Designing a minibinder against ribosomal protein uL29

This site on large ribosomal subunit protein uL29, from TACK group archaea, poses a problem of mixed chemistry. Its helices display long, positively charged arginines and lysines beside greasy leucines and isoleucines. A binder has to cover the nonpolar surface while giving any charge it buries a partner to replace the lost water.

The target sequence is: MPIMRMKEIAELTAEDRIQKLIDLRAELTRLRTLVRAGGAVENPTRIRLLRKTIAQILTVENEQKIGLRKVPESKKQDNSPKKIKTKKVGSEKVSK

The starting design, an 81-residue minibinder, is: PSLEEILIEMRKRELMRMIMERAEEIRSIVARKGVPKRKEILEAVSQFYALAMEFFMDDGGDPKEDLMTILNALNRILRNL

Computed backbone of the complex, before any changes:
């Protein structure tokens, strides 16, 4: 079971991505610390899932920056007065 | 170390070598010809390489899928240059 599906990752705004990466990296660091302290690695799958998700988020971010992936219209950014591009509420999704 | 651990380590090193080669291929092509988004491409390559090094050094289990995810991302950039 993935932490986030690629579709969900692709819908993140830049600010949401940054916060998600901070949260994921913090959890990964916590689990790494437990391993180094000799704690039981009860969920090695969790560490792999965290690494995979971090890699996927960075992949989506860079593909959007380079132009290989569409950038969604954000509804979560606080600095969006909706006057930059007078588009309807829809994201890039296939509404048809 | 067990045979399984040895094989995991060898595969990890091979994947890291492949990632290094793809990063250098992208840098070489971008150096030879003009591409759109040159700065963003070079930044992406640097970020992927740094992440691969982090996962390569991690003690938290076999990073095969994680390194493959990075390699696939670099291959997609390369194919679109």
């Amino acid at each position: 079971m993935p932490i986030m599906r690629m579709k969900e990752i692709a819908e993140l705004t830049a600010e949401d991505r940054i916060q998600k990466l901070i949260d994921l990296r913090a959890e990964l660091t916590r689990l790494r610390t437990l391993v180094r302290a000799g704690g039981a690695v009860e969920n090695p799958t969790r560490i792999r899932l965290l690494r995979k998700t971090i890699a996927q988020i960075l992949t989506v971010e860079n593909e959007q920056k380079i132009g290989l992936r569409k950038v969604p219209e954000s509804k979560k950014q606080d600095n969006s007065p909706k006057k930059i591009k007078t588009k309807k509420v829809g994201s890039e999704k296939v509404s048809k | 170390p067990s045979l399984e651990e040895i094989l995991i380590e060898m595969r990890k090193r091979e994947l890291m070598r492949m990632i290094m080669e793809r990063a250098e291929e992208i840098r070489s092509i971008v150096a030879r010809k003009g591409v759109p988004k040159r700065k963003e491409i070079l930044e992406a390559v640097s970020q992927f390489y740094a992440l691969a090094m982090e996962f390569f050094m991690d003690d938290g289990g076999d990073p095969k899928e994680d390194l493959m995810t990075i390699l696939n991302a670099l291959n997609r950039i390369l194919r679109n240059l």

Every structure and binding outcome here is computed rather than measured. The binder meets the target through its second and third helices and nearby loops. Each variant makes substitutions in the incumbent, the best binder so far, and is compared with it.

The first variant is Phe55Gln/Asp58Tyr. Phe55, on helix 2, rests against target Arg51, while the loop residue Asp58 forms salt bridges to target Arg32 and Arg51. Predicted binding is much weaker. Gln55 hydrogen-bonds to Arg51 and Tyr58 leans on Arg32, but both bridges disappear, as do the backbone hydrogen bonds from binder Gly61 and Asp62 to Arg51. Losing this network probably matters, though either substitution could be responsible.

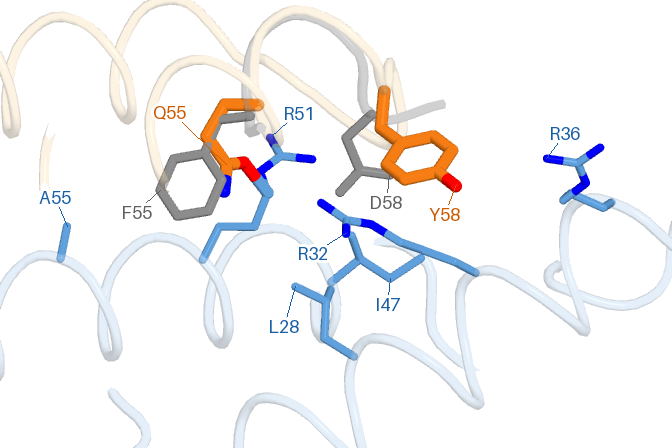
Phe55Gln/Asp58Tyr near target Arg32 and Arg51, with old side chains gray, new ones orange and target residues blue. Only one of the repeated predictions is pictured each time, with dashes for its possible hydrogen bonds; a bond that most other predictions lack is treated as absent in the text.

Gly60Leu adds a side chain where the loop only grazes target Pro44, Ile47 and Arg51. The variant badly underperforms in silico, with no reliable bound arrangement. Glycine allows backbone shapes that leucine resists, which may matter in this version of the binder.

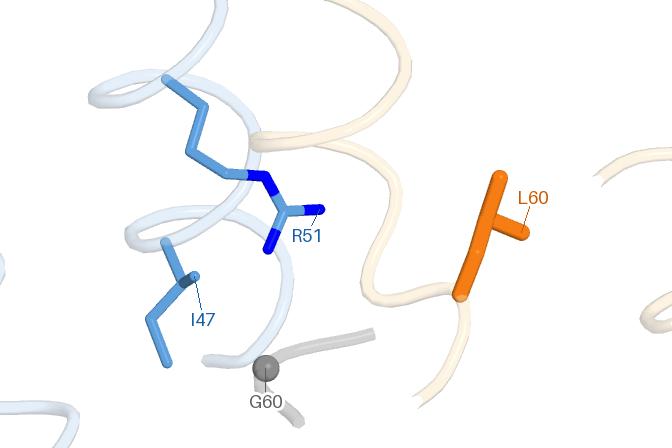
Gly60Leu, overlaid on the earlier pose, beside target Ile47 and Arg51.

Phe48Leu/Asp66Val alters both helices. Phe48, on helix 2, covers target Leu58, Thr59 and Asn62, while Asp66, on helix 3, pairs with target Arg51 and hydrogen-bonds to the backbone of Lys52. The predicted effect is strongly negative, and the binder's placement becomes uncertain. A smaller hydrophobic surface, a missing charge or both could explain it.

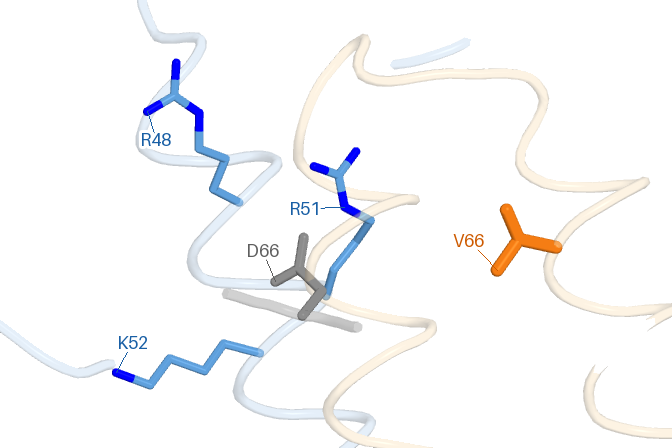
Asp66Val, overlaid on the earlier pose, with target Arg48, Arg51 and Lys52.

Arg76Tyr replaces a helix 3 arginine that bridges to target Glu63 and touches Leu68, hydrogen-bonding to its backbone, but also sits near the positive Arg69. This is expected to hurt considerably. No dependable complex emerges, so a poor fit for the rigid ring is only a guess.

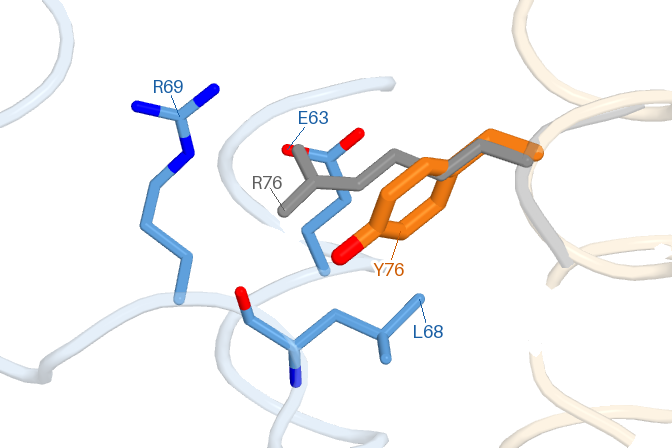
Arg76Tyr, overlaid on the earlier pose, with target Glu63, Leu68 and Arg69.

Glu40Arg/Asp58Leu changes two acids: Glu40, on helix 2, skims target Lys65 and Ile66, and Asp58 links target Arg32 and Arg51. Together they are predicted to weaken binding sharply, leaving the new contacts unclear. Leucine cannot form salt bridges, and an added arginine may be unwelcome near Lys65.

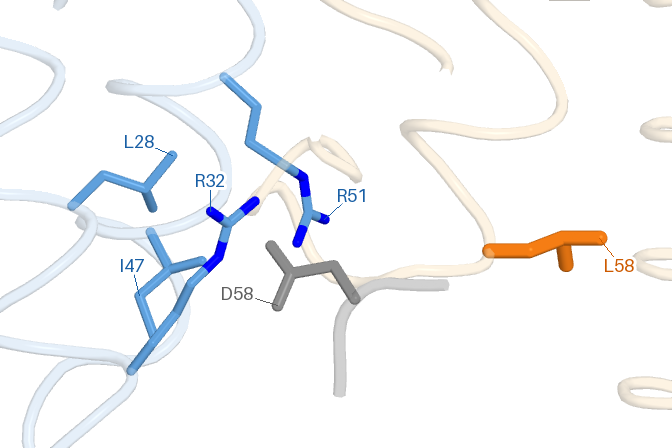
Asp58Leu, overlaid on the earlier pose, near target Arg32 and Arg51.

Asp58Gln changes that bridging aspartate alone. Predicted binding is far weaker, and the binder finds no convincing position. Glutamine is polar but neutral, which suggests that hydrogen bonding alone cannot replace a compact charge between two arginines.

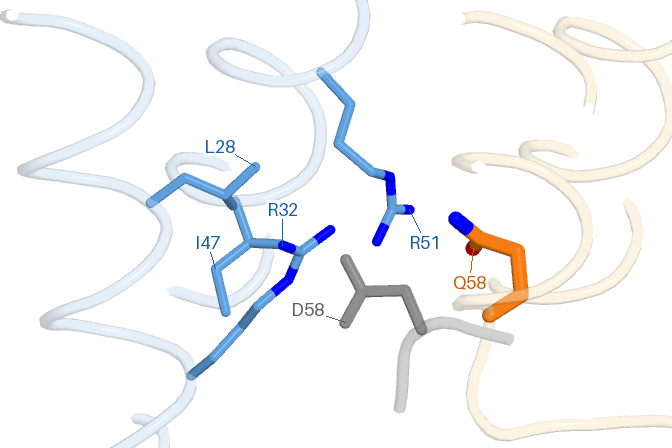
Asp58Gln, overlaid on the earlier pose, near target Arg32 and Arg51.

Asp66Glu lengthens the acid that meets target Arg51 and the Lys52 backbone by one methylene. It outperforms the starting design in silico and becomes the incumbent. Glu66 gives up the backbone hydrogen bond but keeps the salt bridge and lies against target Arg48, Arg51 and Lys52. The extra reach plausibly lets it nestle into this basic cluster.

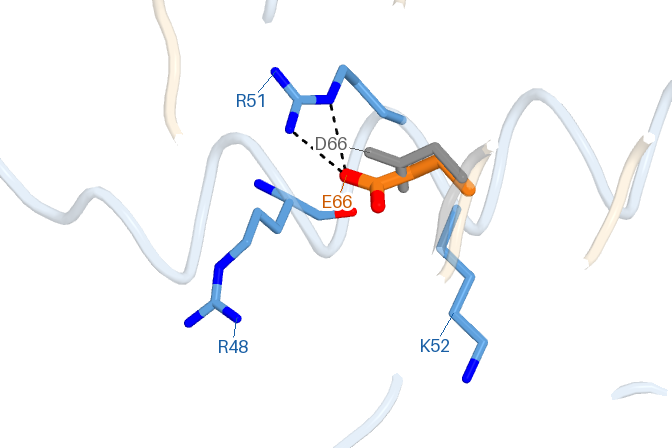
Asp66Glu with target Arg48, Arg51 and Lys52.

Gly60Leu is now tried alongside Glu66, with the glycine lightly brushing target Pro44, Ile47, Arg48 and Arg51. The predicted effect is large and negative. Without a trustworthy bound structure, the contacts offer no explanation.

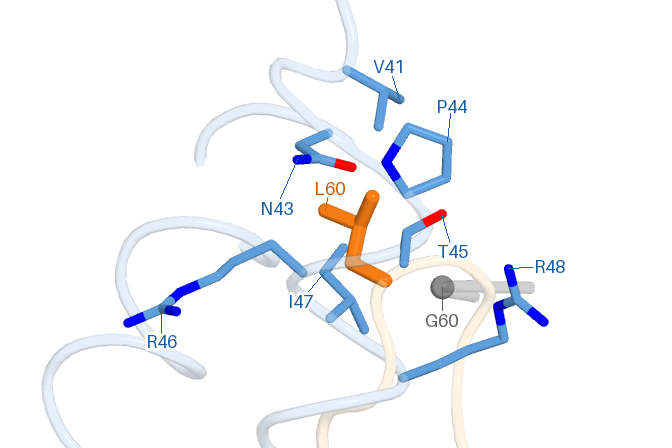
Gly60Leu, overlaid on the earlier pose, near target Pro44, Ile47 and Arg48.

Gln47Tyr/Ile77Tyr introduces two rings. Gln47, on helix 2, touches target Leu58 and hydrogen-bonds to Asn62, while Ile77, on helix 3, meets target Ile66. This pair is expected to hurt greatly, and its binding mode is unresolved. One or both tyrosines may be too bulky for the space.

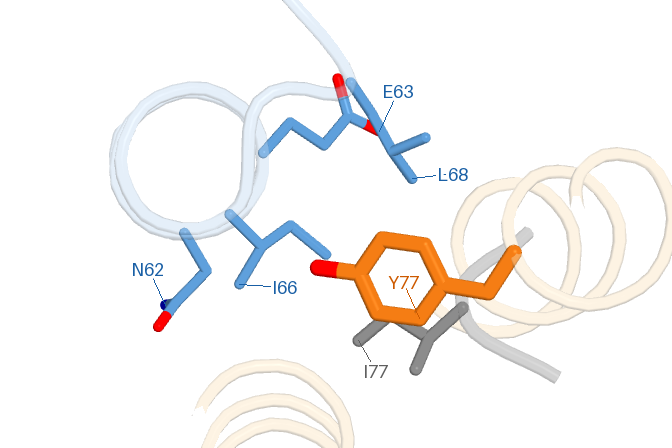
Ile77Tyr with target Asn62, Glu63, Ile66 and Leu68.

Glu54Trp/Phe55Trp changes neighbors on helix 2, where Glu54 bridges to target Arg25 and Arg32 and Phe55 lies against target Arg51. The variant underperforms by a wide margin in silico, with no credible placement. Tryptophan cannot supply the lost charge, and two indole rings may crowd the arginines.

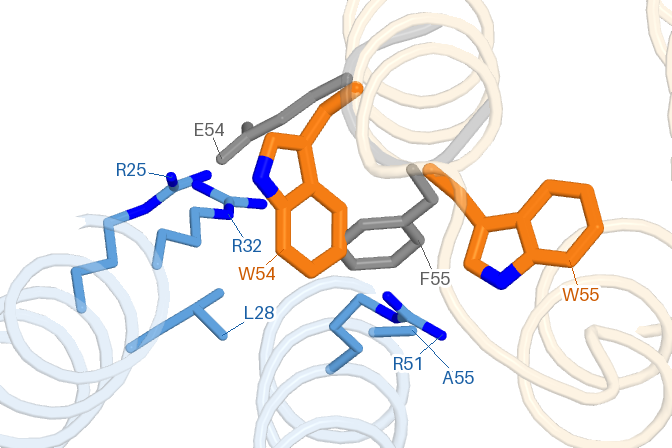
Glu54Trp/Phe55Trp, overlaid on the earlier pose, with target Arg25, Arg32 and Arg51.

Phe55Glu/Glu66Tyr trades the positions of a ring and an acid, both of which contact target Arg51. Predicted binding is much weaker. Glu55 hardly reaches Arg51, and Tyr66 touches target Ala55 instead of the basic cluster. Binder Gln47, Leu51 and Glu54 also lose their respective contacts with target Leu58, Ile54 and Arg25. Where a charge sits apparently matters, beyond simply having one nearby.

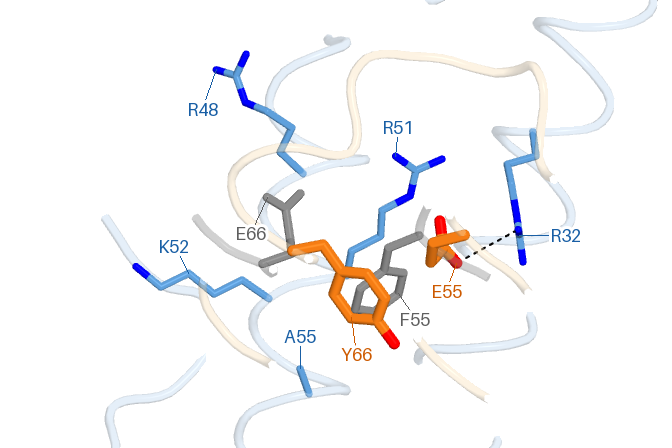
Phe55Glu/Glu66Tyr with target Arg48, Arg51, Lys52 and Ala55.

Asp58Glu extends the loop acid between target Arg32 and Arg51 while preserving its charge. It is predicted to weaken binding severely, and the resulting contacts cannot be trusted. The lengthening that suits position 66 seems to spoil a more exacting geometry here.

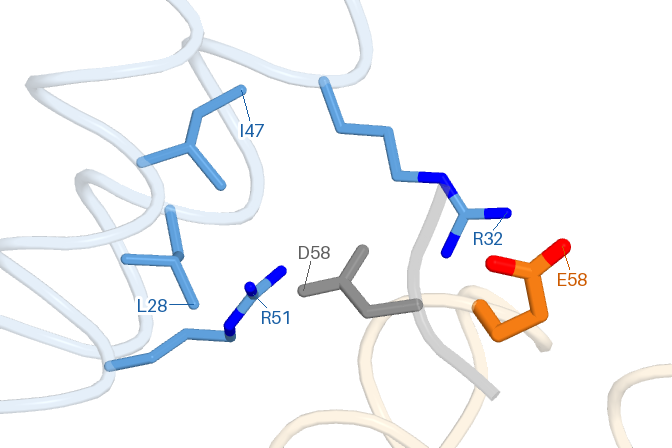
Asp58Glu with target Leu28, Arg32, Ile47 and Arg51.

Ile41Leu/Arg76Thr works at the other end of the interface. Ile41, on helix 2, contacts target Ile66, and Arg76 pairs with target Glu63 close to Arg69. Predicted binding is stronger, and both substitutions join Glu66 in the incumbent. Leu41 still meets Ile66, while Thr76 scarcely reaches target Glu63 and Leu68. Relief of repulsion from Arg69 may outweigh the lost salt bridge, or leucine may fit better, but the two effects cannot be separated.

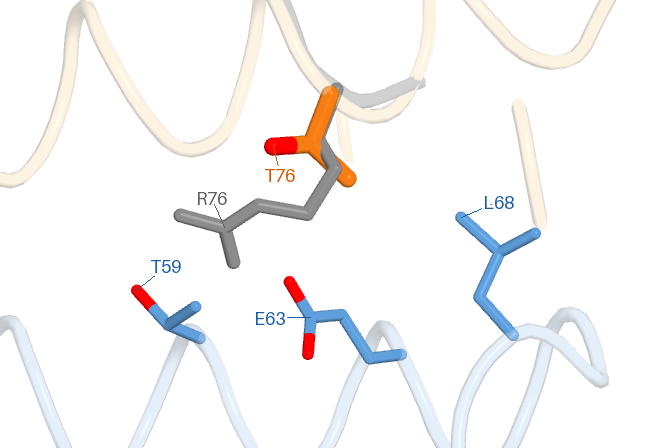
Arg76Thr with target Thr59, Glu63 and Leu68.

Ile70Gln puts a polar group at a helix 3 position that only just touches target Ala55. The predicted effect is heavily negative, with no well-defined complex. So faint a contact does not explain this, and the isoleucine may instead support the binder's own fold.

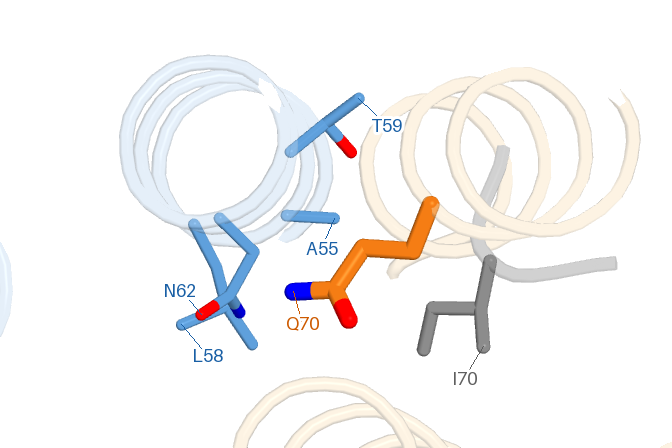
Ile70Gln, overlaid on the earlier pose, near target Ala55, Leu58 and Thr59.

Gly60Leu returns in the incumbent carrying Leu41 and Thr76, where the glycine skirts target Pro44, Ile47 and Arg51. Predicted binding is essentially unchanged, so glycine stays. Leu60 settles against target Arg32, Val35 and Ile47, perhaps gaining in packing what it costs in loop strain. Its effect appears to depend on the rest of the sequence.

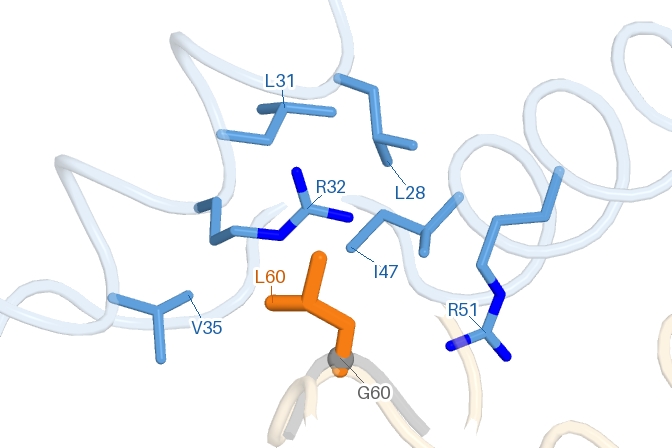
Gly60Leu with target Arg32, Val35, Ile47 and Arg51.

Leu41Val shortens a side chain resting on target Ile66. It performs about equally in silico, and the incumbent keeps leucine. Valine maintains the contact, suggesting some latitude in hydrophobic shape here.

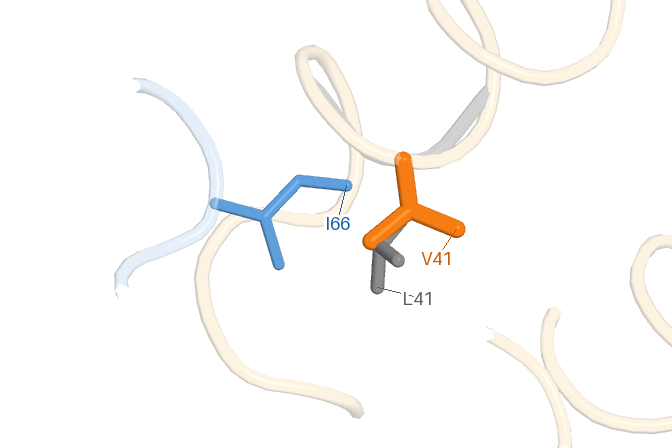
Leu41Val beside target Ile66.

Gly60Leu/Glu66Ala replaces both the glycine near target Ile47 and the acid lying against target Arg48, Arg51 and Lys52. The combination is expected to hurt a great deal, and no reliable interface forms. Since Gly60Leu alone is neutral in this incumbent, losing the glutamate's charge and reach is the likely cause, although the substitutions may interact.

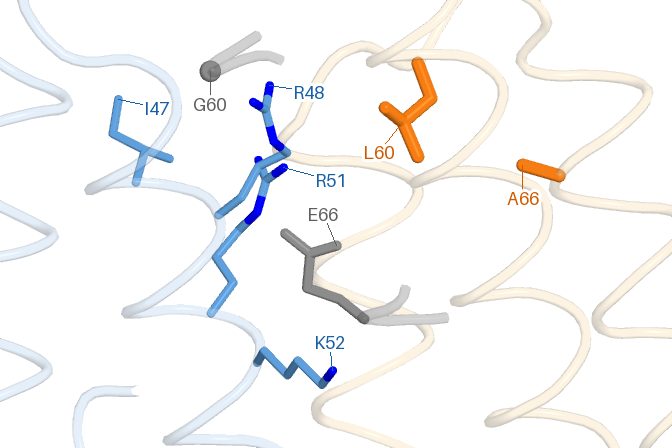
Gly60Leu/Glu66Ala, overlaid on the earlier pose, with target Ile47, Arg48, Arg51 and Lys52.

The best design overall is Ile41Leu/Asp66Glu/Arg76Thr, with far stronger predicted binding than the start and a confidently modelled interface. Its sequence is: PSLEEILIEMRKRELMRMIMERAEEIRSIVARKGVPKRKELLEAVSQFYALAMEFFMDDGGDPKEELMTILNALNTILRNL

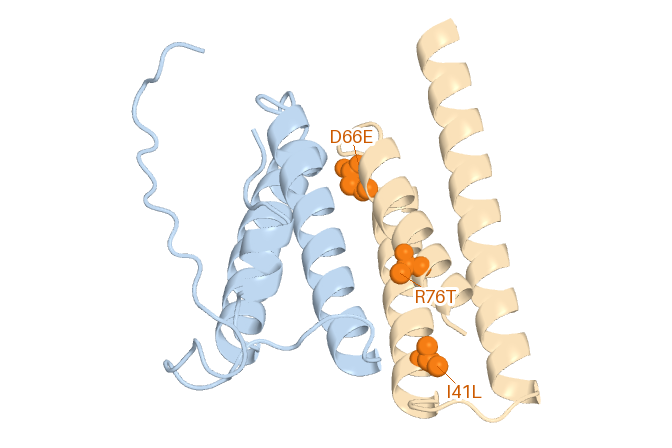
The final complex, with the target pale blue, the binder pale orange and side chains that differ from the start as orange spheres.

The predictions favor precisely placed acids against this target's basic patch. Binder Glu54 pairs with target Arg25 and Arg32, the short Asp58 with Arg32 and Arg51, Glu65 with Lys52, and the longer Glu66 with Arg51. That central arginine is further held by binder Phe55 and the backbone of Gly61 and Asp62.

Along the rest of the site, they favor keeping binder Phe48 and Leu51 over target Leu58, a hydrogen bond from Gln47 to target Asn62, and aliphatic side chains at 41 and 77 against target Ile66. Threonine at 76 is favored in company with Leu41, while glycine at 60 and isoleucine at 70 are the safer choices. They argue against lengthening or neutralizing Asp58, against tyrosine at 76 and, on the evidence of paired substitutions, against removing the acids at 54 and 66 or adding bulky rings to the binding face.